# Designing a minibinder for an MnmA-like C-terminal domain

How does a small helical protein grip a surface made of strands and loops? The site offers exposed hydrocarbon and glycine backbone alongside charged side chains, so a binder has to cover the greasy parts without stranding polar groups away from water. The target is a tRNA-specific 2-thiouridylase MnmA-like C-terminal domain-containing protein from unclassified Gemmatimonadota.

Target sequence: MVVGRGAELFGHELSLTEVNWLADPLAPGDAVWVQCRYRARAVPGTIAAQADGRIALRLAEPVRAITPGQSGVLYDADDRLLGGGVIA

Starting binder, 89 residues: NNRKKNLFSKEEQEAVNKIAKEVIKLIEKGEENGLSIEEFEADLEDISEDNSDALKKMSKKQREAMINVLAVYGGGDEELVELIFKVLQ

Predicted starting complex, target first:
Amino acid sequence: MVVGRGAELFGHELSLTEVNWLADPLAPGDAVWVQCRYRARAVPGTIAAQADGRIALRLAEPVRAITPGQSGVLYDADDRLLGGGVIA
Amino acid sequence: NNRKKNLFSKEEQEAVNKIAKEVIKLIEKGEENGLSIEEFEADLEDISEDNSDALKKMSKKQREAMINVLAVYGGGDEELVELIFKVLQ
């Protein structure tokens, strides 16, 4: 359960839509790092579900001020760009 | 394995990763240093020229996927996003 101000999400779950993969798509259980626009670092997490241009992520730490419509860019542990999508 | 229908081969992944990361770094530099739209466009054109062989080899679908990731990253600035589409298409 994520709670934020207004439409924001706060917690350890994040969903992306319209995901475009620039590398091999990740699978449930795979580690991932998610960078939102203007953030200094990507937040580590795990793929909870993946299908049809959508992914659900479980983040290793709660994230505040996630607003639907913002971006999420996906990286692996070696800082390779995996893809990106729109926060739902 | 259903997730294995990859748009990019391993070699293509290296090229697209390089290009996309260069553009992302440029976006971050522009925000940090206050680049004008003209300076951003010029630097973006340099990236395009430096990677022209790889860009020319991309299929339409591959190019769209890369540009869409970049557009999502830059989505708060419509003029910047428009330039990314213009220069990298």
């Amino acid at each position: 359960m994520v709670v934020g101000r207004g439409a924001e999400l706060f917690g350890h779950e994040l969903s992306l839509t319209e995901v475009n993969w620039l590398a091999d798509p990740l699978a449930p259980g795979d580690a991932v790092w998610v960078q939102c626009r203007y953030r200094a670092r990507a937040v580590p997490g795990t793929i909870a579900a993946q299908a049809d241009g959508r992914i659900a992520l479980r983040l290793a730490e709660p994230v505040r001020a996630i607003t639907p419509g913002q971006s999420g860019v996906l990286y692996d542990a070696d800082d390779r760009l995996l893809g990106g999508g729109v926060i739902a | 394995n259903n997730r294995k229908k990859n748009l990019f081969s391993k070699e293509e992944q290296e090229a697209v990763n390089k290009i996309a990361k260069e553009v992302i770094k440029l976006i971050e530099k522009g925000e940090e240093n206050g680049l004008s739209i003209e300076e951003f466009e010029a630097d973006l054109e340099d990236i395009s020229e430096d990677n022209s062989d790889a860009l020319k080899k991309m299929s339409k679908k591959q190019r769209e996927a890369m540009i869409n990731v970049l557009a999502v990253y830059g989505g708060g600035d419509e003029e910047l996003v428009e330039l990314i589409f213009k220069v990298l298409q």

Every structure and binding verdict here comes from computation, not measurement. Each round changes the incumbent, the best design so far, at several positions together, so explanations are inferences.

Round 1. After phenylalanine 8 to asparagine, glutamate 14 to tryptophan and aspartate 77 to asparagine, how well does the binder bind? Prediction: probably far less well. Position 8, in a loop, gives up its packing on target Leu22, and Trp14 lies against target Arg80 without glutamate's salt bridge. The binder's Asn6 and Lys10 also release target Asp24, while position 77 makes no steady contact either way.

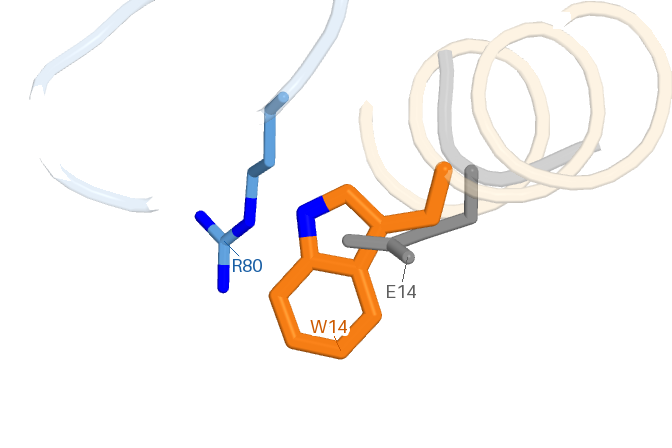
Glutamate 14 to tryptophan beside target Arg80, with the old side chain gray, the new one orange and target residues blue. The close-ups each come from a single predicted structure, whose polar contacts are dashed; the text counts only contacts that most of the models share.

Round 2. Do asparagine 6 to serine, glutamate 14 to aspartate and glutamate 31 to valine loosen the hold? Prediction: no, it becomes firmer, and this is the new incumbent. Ser6 still touches target Asp24, though without a hydrogen bond, and Asp14 preserves the bridge to target Arg80. On helix 1, Val31 drops a hydrogen bond to target Tyr38 but packs against both Tyr38 and Arg39, whose ring and stem may suit a nonpolar neighbor.

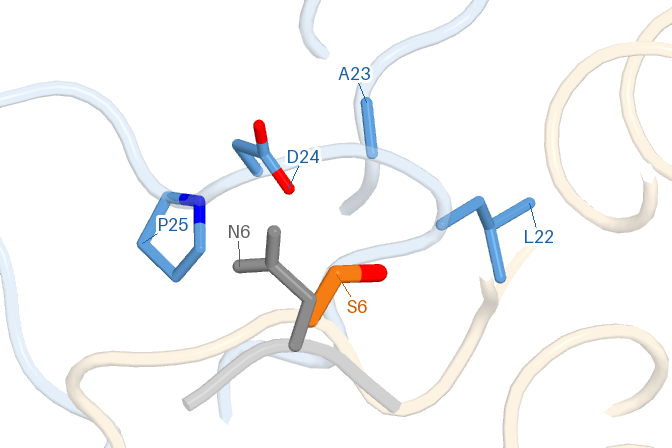
Asparagine 6 to serine near target Ala23, Asp24 and Pro25.

Round 3. Do lysine 5 to glycine, serine 48 to alanine and leucine 80 to tyrosine make a stronger binder? Prediction: no, a roughly equivalent one, so the incumbent stays. Lys5 only grazed target Pro25, and none of the replacements makes steady contact.

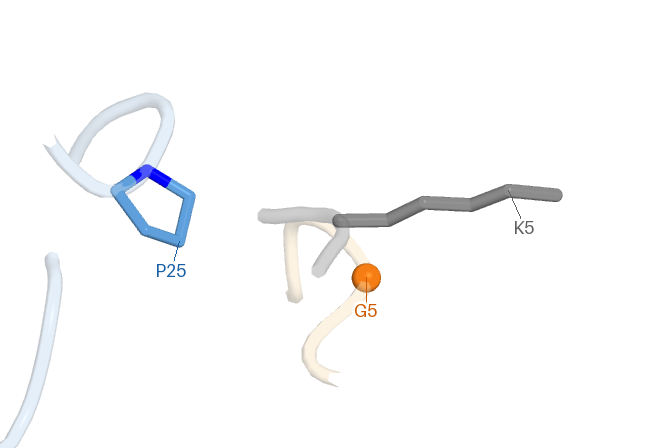
Lysine 5 to glycine near target Pro25.

Round 4. Stronger or weaker: glutamine 13 to lysine, asparagine 17 to histidine and valine 69 to leucine? Prediction: far weaker. No reliable pose emerges, so the cause is unclear. In the incumbent, Gln13 hydrogen-bonds to target Asp24, Asn17 to the backbone of target Leu81, and Val69 on helix 3 sits among target Asn20, Leu22, Leu81 and Gly83.

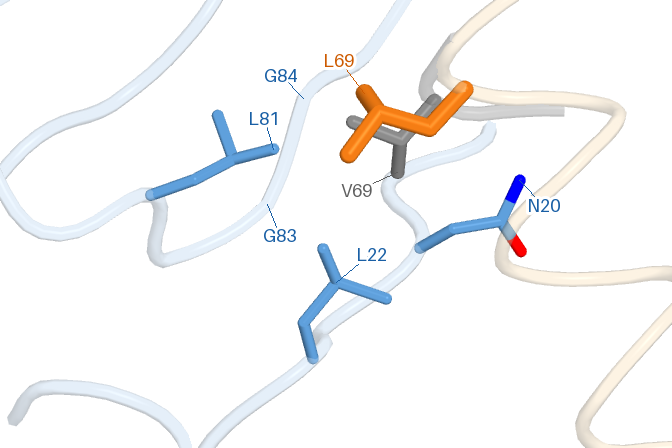
Valine 69 to leucine among target Asn20, Leu22, Leu81, Gly83 and Gly84.

Round 5. Do lysine 4 to proline, asparagine 68 to leucine and tyrosine 73 to glutamate leave binding unchanged? Prediction: no, it falls sharply. Positions 4 and 68 remain marginal. Glu73 retains tyrosine's contact with target Val73 but loses target Tyr38, and a charge beside valine is plausibly costly.

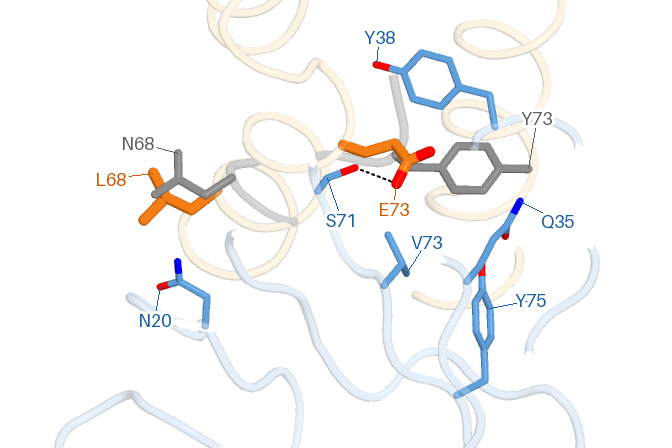
Tyrosine 73 to glutamate and asparagine 68 to leucine, with target Asn20, Tyr38 and Val73.

Round 6. Good or bad for binding: phenylalanine 8 to methionine, asparagine 17 to leucine and asparagine 68 to tyrosine? Prediction: very bad. The complex cannot be placed with confidence. Leucine lacks the amide that bonded to target Leu81's backbone, and methionine lacks the ring that covered target Leu22, but either explanation is a guess.

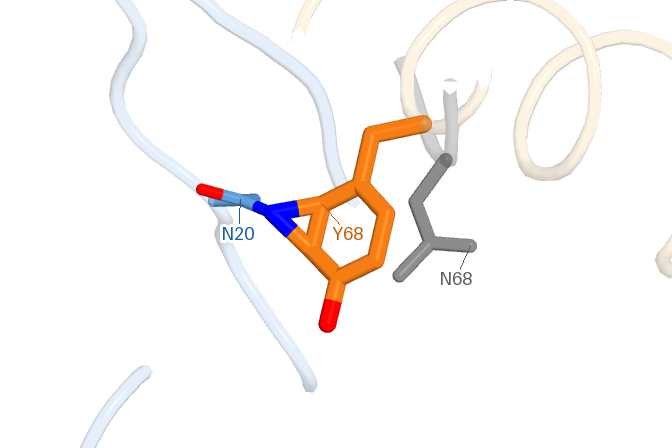
Asparagine 68 to tyrosine near target Asn20.

Round 7. How does the binder fare after aspartate 14 to glutamine, alanine 65 to histidine and tyrosine 73 to glutamine? Prediction: probably much worse. His65 gains a hydrogen bond to target Asn20, but neutral Gln14 abandons target Arg80 and Gln73 loses target Tyr38. The new bond apparently cannot repay those losses.

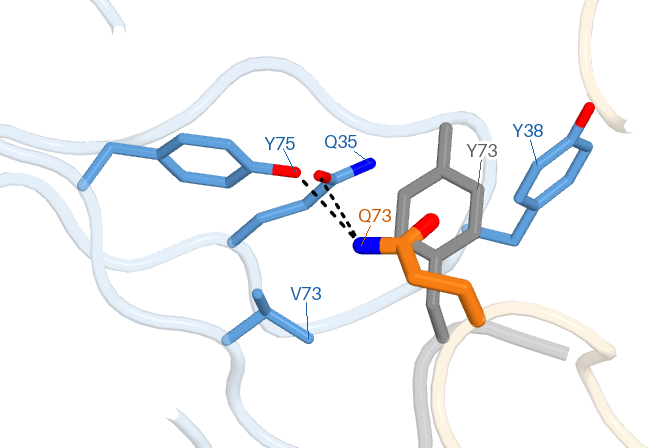
Tyrosine 73 to glutamine near target Gln35, Tyr38, Val73 and Tyr75.

Round 8. Is the hold reduced by phenylalanine 8 to tyrosine, alanine 20 to glycine and tyrosine 73 to histidine? Prediction: no, it becomes far firmer, and all three changes carry forward. Tyr8 covers target Ala23 as well as Leu22. His73 keeps the old packing, adds a backbone hydrogen bond with target Tyr38 and bonds to target Ser71, suggesting that a compact polar ring fits here. Position 20 still just brushes target Leu81. The binder's Ser6 and Leu7 now hydrogen-bond to target Asp24 in place of Gln13.

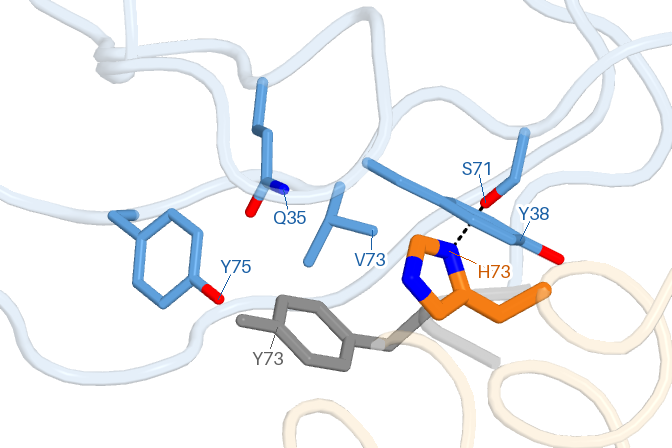
Tyrosine 73 to histidine among target Gln35, Tyr38, Ser71 and Val73.

Round 9. With lysine 21 to proline, glutamine 62 to leucine and valine 69 to leucine, is the binder stronger than the incumbent? Prediction: yes, and it takes over. Leu62 and the unchanged Met66 now pack on target Leu22, while Leu69 covers Leu22, Gly83 and Gly84. Burying that leucine may outweigh losing Lys21's salt bridge to target Asp79. Leu69 also appeared in round 4, so its companions evidently matter.

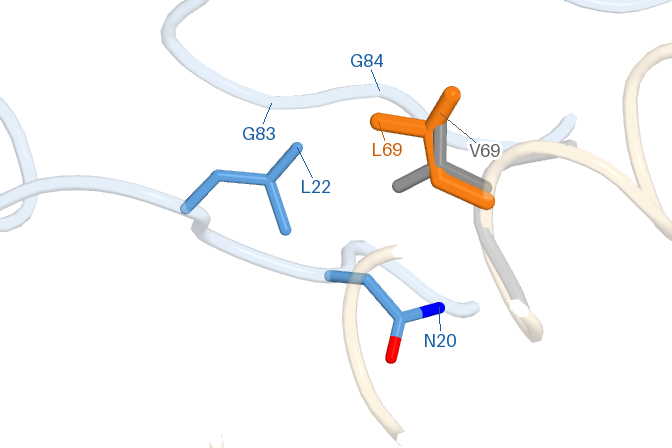
Valine 69 to leucine against target Asn20, Leu22, Gly83 and Gly84.

Round 10. Which describes alanine 65 to serine, leucine 69 to tyrosine and histidine 73 to serine, stronger or weaker? Prediction: much weaker. Ser65 stays peripheral, and Tyr69 reaches further, to target Val73 and Leu81. But little Ser73 loses histidine's bonds to target Tyr38 and Ser71, and binder Glu28 releases target Gln35 and Arg39. Extra bulk seems a poor substitute for those polar contacts.

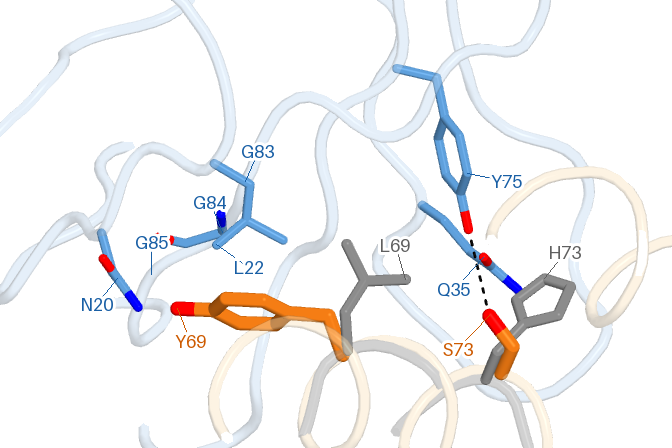
Leucine 69 to tyrosine and histidine 73 to serine near target Leu22, Gln35 and Gly83, with the old binder laid onto the new pose.

Round 11. Is binding unchanged by tyrosine 8 to histidine, alanine 65 to threonine and methionine 66 to glutamate? Prediction: no, it drops steeply. There is no trustworthy pose to inspect. Tyr8 and Met66 both covered target Leu22, which probably makes an unwelcoming partner for more polar replacements, especially a carboxylate.

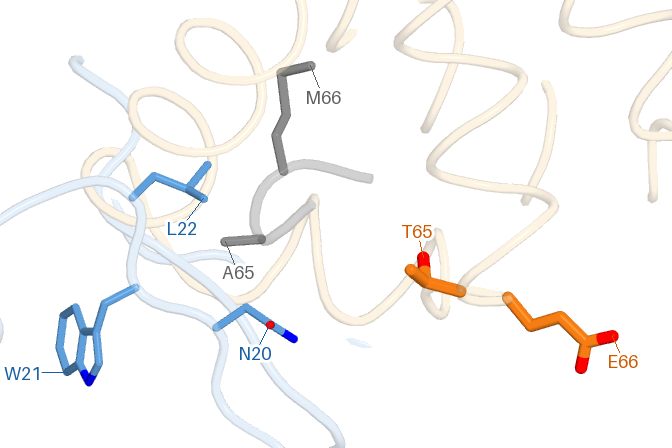
Alanine 65 to threonine and methionine 66 to glutamate near target Asn20, Trp21 and Leu22, with the variant laid onto the earlier pose.

Round 12. Are asparagine 17 to serine, isoleucine 27 to valine and glutamate 32 to aspartate good or bad for binding? Prediction: bad. Ser17 preserves asparagine's contacts, and Val27 loses only a glancing touch on target Tyr38. The shorter Asp32 pairs with target Arg37 instead of Arg39 and leaves Tyr38, which may explain the decline.

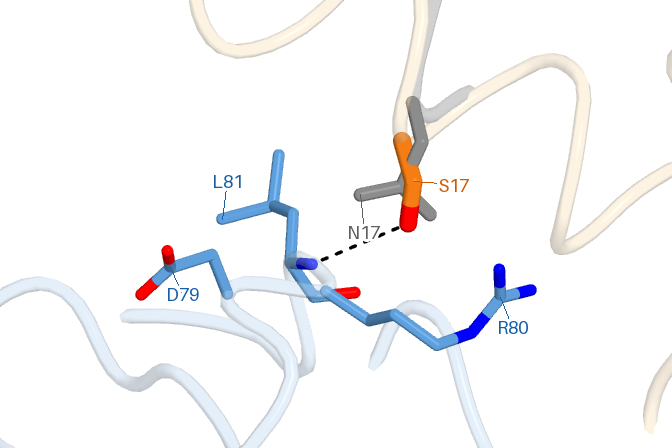
Asparagine 17 to serine beside target Asp79, Arg80 and Leu81.

Round 13. What follows glutamine 13 to tyrosine, glutamate 28 to tyrosine and histidine 73 to leucine? Prediction: probably far poorer binding. Tyr13 still packs on target Ala23. Tyr28 bonds to the backbone of target Gln35 but loses Arg39, as does binder Glu32. Leu73 packs on target Ser71 and Val73 without histidine's hydrogen bonds. Added packing elsewhere apparently cannot replace this polar network.

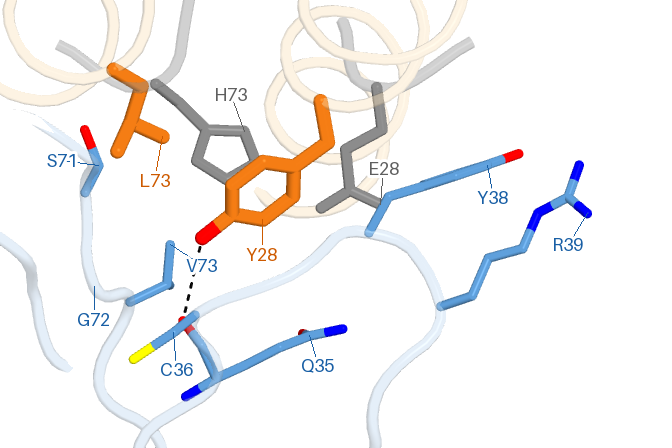
Glutamate 28 to tyrosine and histidine 73 to leucine near target Gln35, Tyr38, Arg39 and Ser71.

Round 14. Do tyrosine 8 to isoleucine, isoleucine 24 to methionine and valine 72 to tyrosine weaken the hold? Prediction: yes, it is reduced. Met24 adds target Val73 to its Leu81 contact, and Tyr72 trades target Ser71 for a hydrogen bond to Glu18. However, Ile8 no longer covers target Leu22, and binder Asp14 loses its bridge to target Arg80, perhaps outweighing the gains.

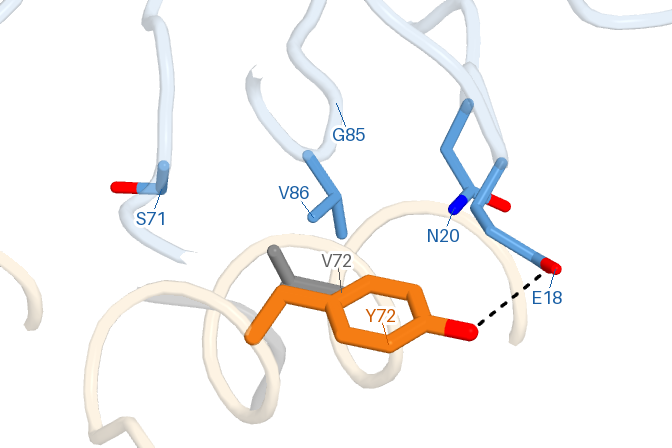
Valine 72 to tyrosine near target Glu18, Ser71 and Val86.

Round 15. Do asparagine 17 to glutamine, isoleucine 24 to phenylalanine and glutamate 28 to tyrosine beat the incumbent? Prediction: no, the variant is far weaker. Gln17 keeps the backbone bond to target Leu81, but Phe24 leaves Leu81 for target Tyr38. Tyr28 packs without glutamate's hydrogen bonds to target Gln35 and Arg39. The larger rings may crowd helix 1, whose Val31 loses Tyr38.

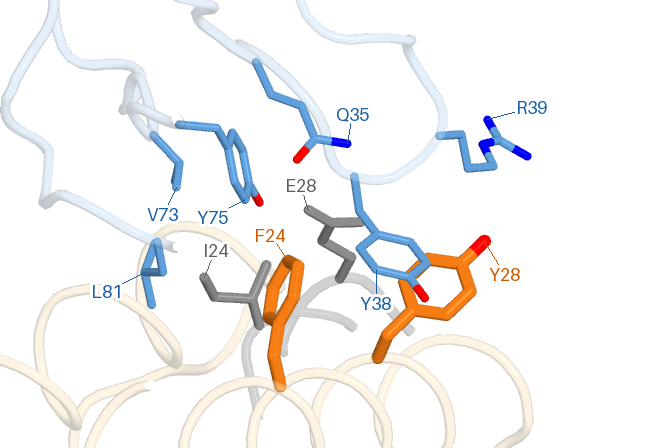
Glutamate 28 to tyrosine and isoleucine 24 to phenylalanine near target Gln35, Tyr38, Arg39 and Leu81.

Round 16. Is the variant with tyrosine 8 to methionine, proline 21 to phenylalanine and valine 72 to alanine stronger or weaker? Prediction: weaker. Met8 retains target Leu22 and Ala23, and position 21 remains marginal. Ala72 hardly reaches target Ser71 and Val86, where valine packed, so a gap is one plausible cost. The binder's Leu7 and His73 also lose some packing.

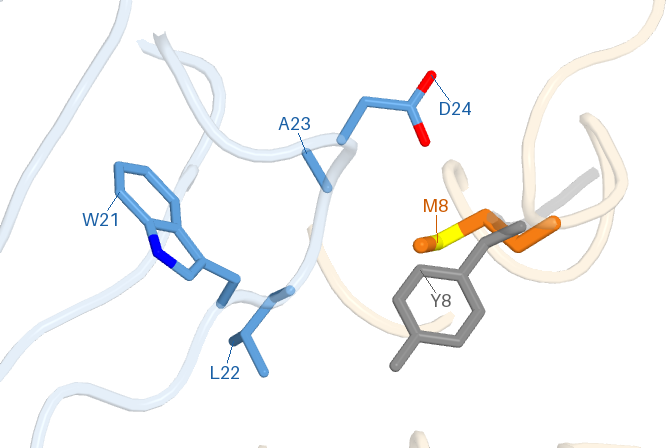
Tyrosine 8 to methionine beside target Trp21, Leu22, Ala23 and Asp24.

Round 17. Does binding stay level after glycine 20 to valine, isoleucine 24 to valine and methionine 66 to histidine? Prediction: no, it falls a long way. Without a dependable pose, the contacts cannot say why. Binder positions 20 and 24 faced target Leu81, so reshaping them may spoil that fit, while histidine brings polarity to target Leu22.

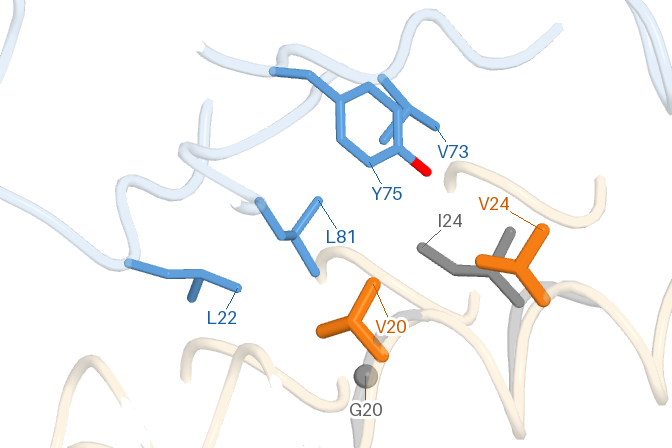
Isoleucine 24 to valine and glycine 20 to valine near target Leu22, Val73, Tyr75 and Leu81, with the variant laid onto the earlier pose.

The best design is round 9's, which also carries the changes from rounds 2 and 8. Its modelled interface is confident, and it is predicted to bind far better than the start.

Final binder: NNRKKSLYSKEEQDAVNKIGPEVIKLIEKGVENGLSIEEFEADLEDISEDNSDALKKMSKKLREAMINLLAVHGGGDEELVELIFKVLQ

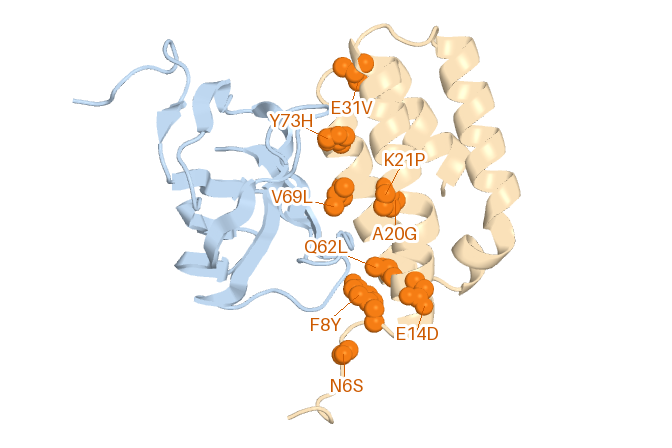
The whole final complex, with the target pale blue, the binder pale orange and side chains that differ from the start as orange spheres.

So what does this target want? No change is tested alone, but the predictions favor a nonpolar cover for target Leu22, supplied by the binder's Tyr8, Val16, Leu62, Met66 and Leu69. They also favor medium-sized aliphatic residues nearby: Ile24 on target Leu81 and Val72 on target Val86.

Around that core, they favor polar groups with the appropriate reach. The binder's His73 bonds to target Ser71 and Tyr38, Glu28 to target Gln35 and Arg39, and Glu32 to Arg39, with Val31 packing on Tyr38. An acid at binder position 14 pairs with target Arg80, Asn17 meets target Leu81's backbone, and Ser6 and Leu7 hold target Asp24.

The predictions argue against polar replacements at binder positions 8 and 66, removing the charge at 14, shrinking 32 or 72, and giving up the hydrogen bonds at 28 and 73 for extra packing.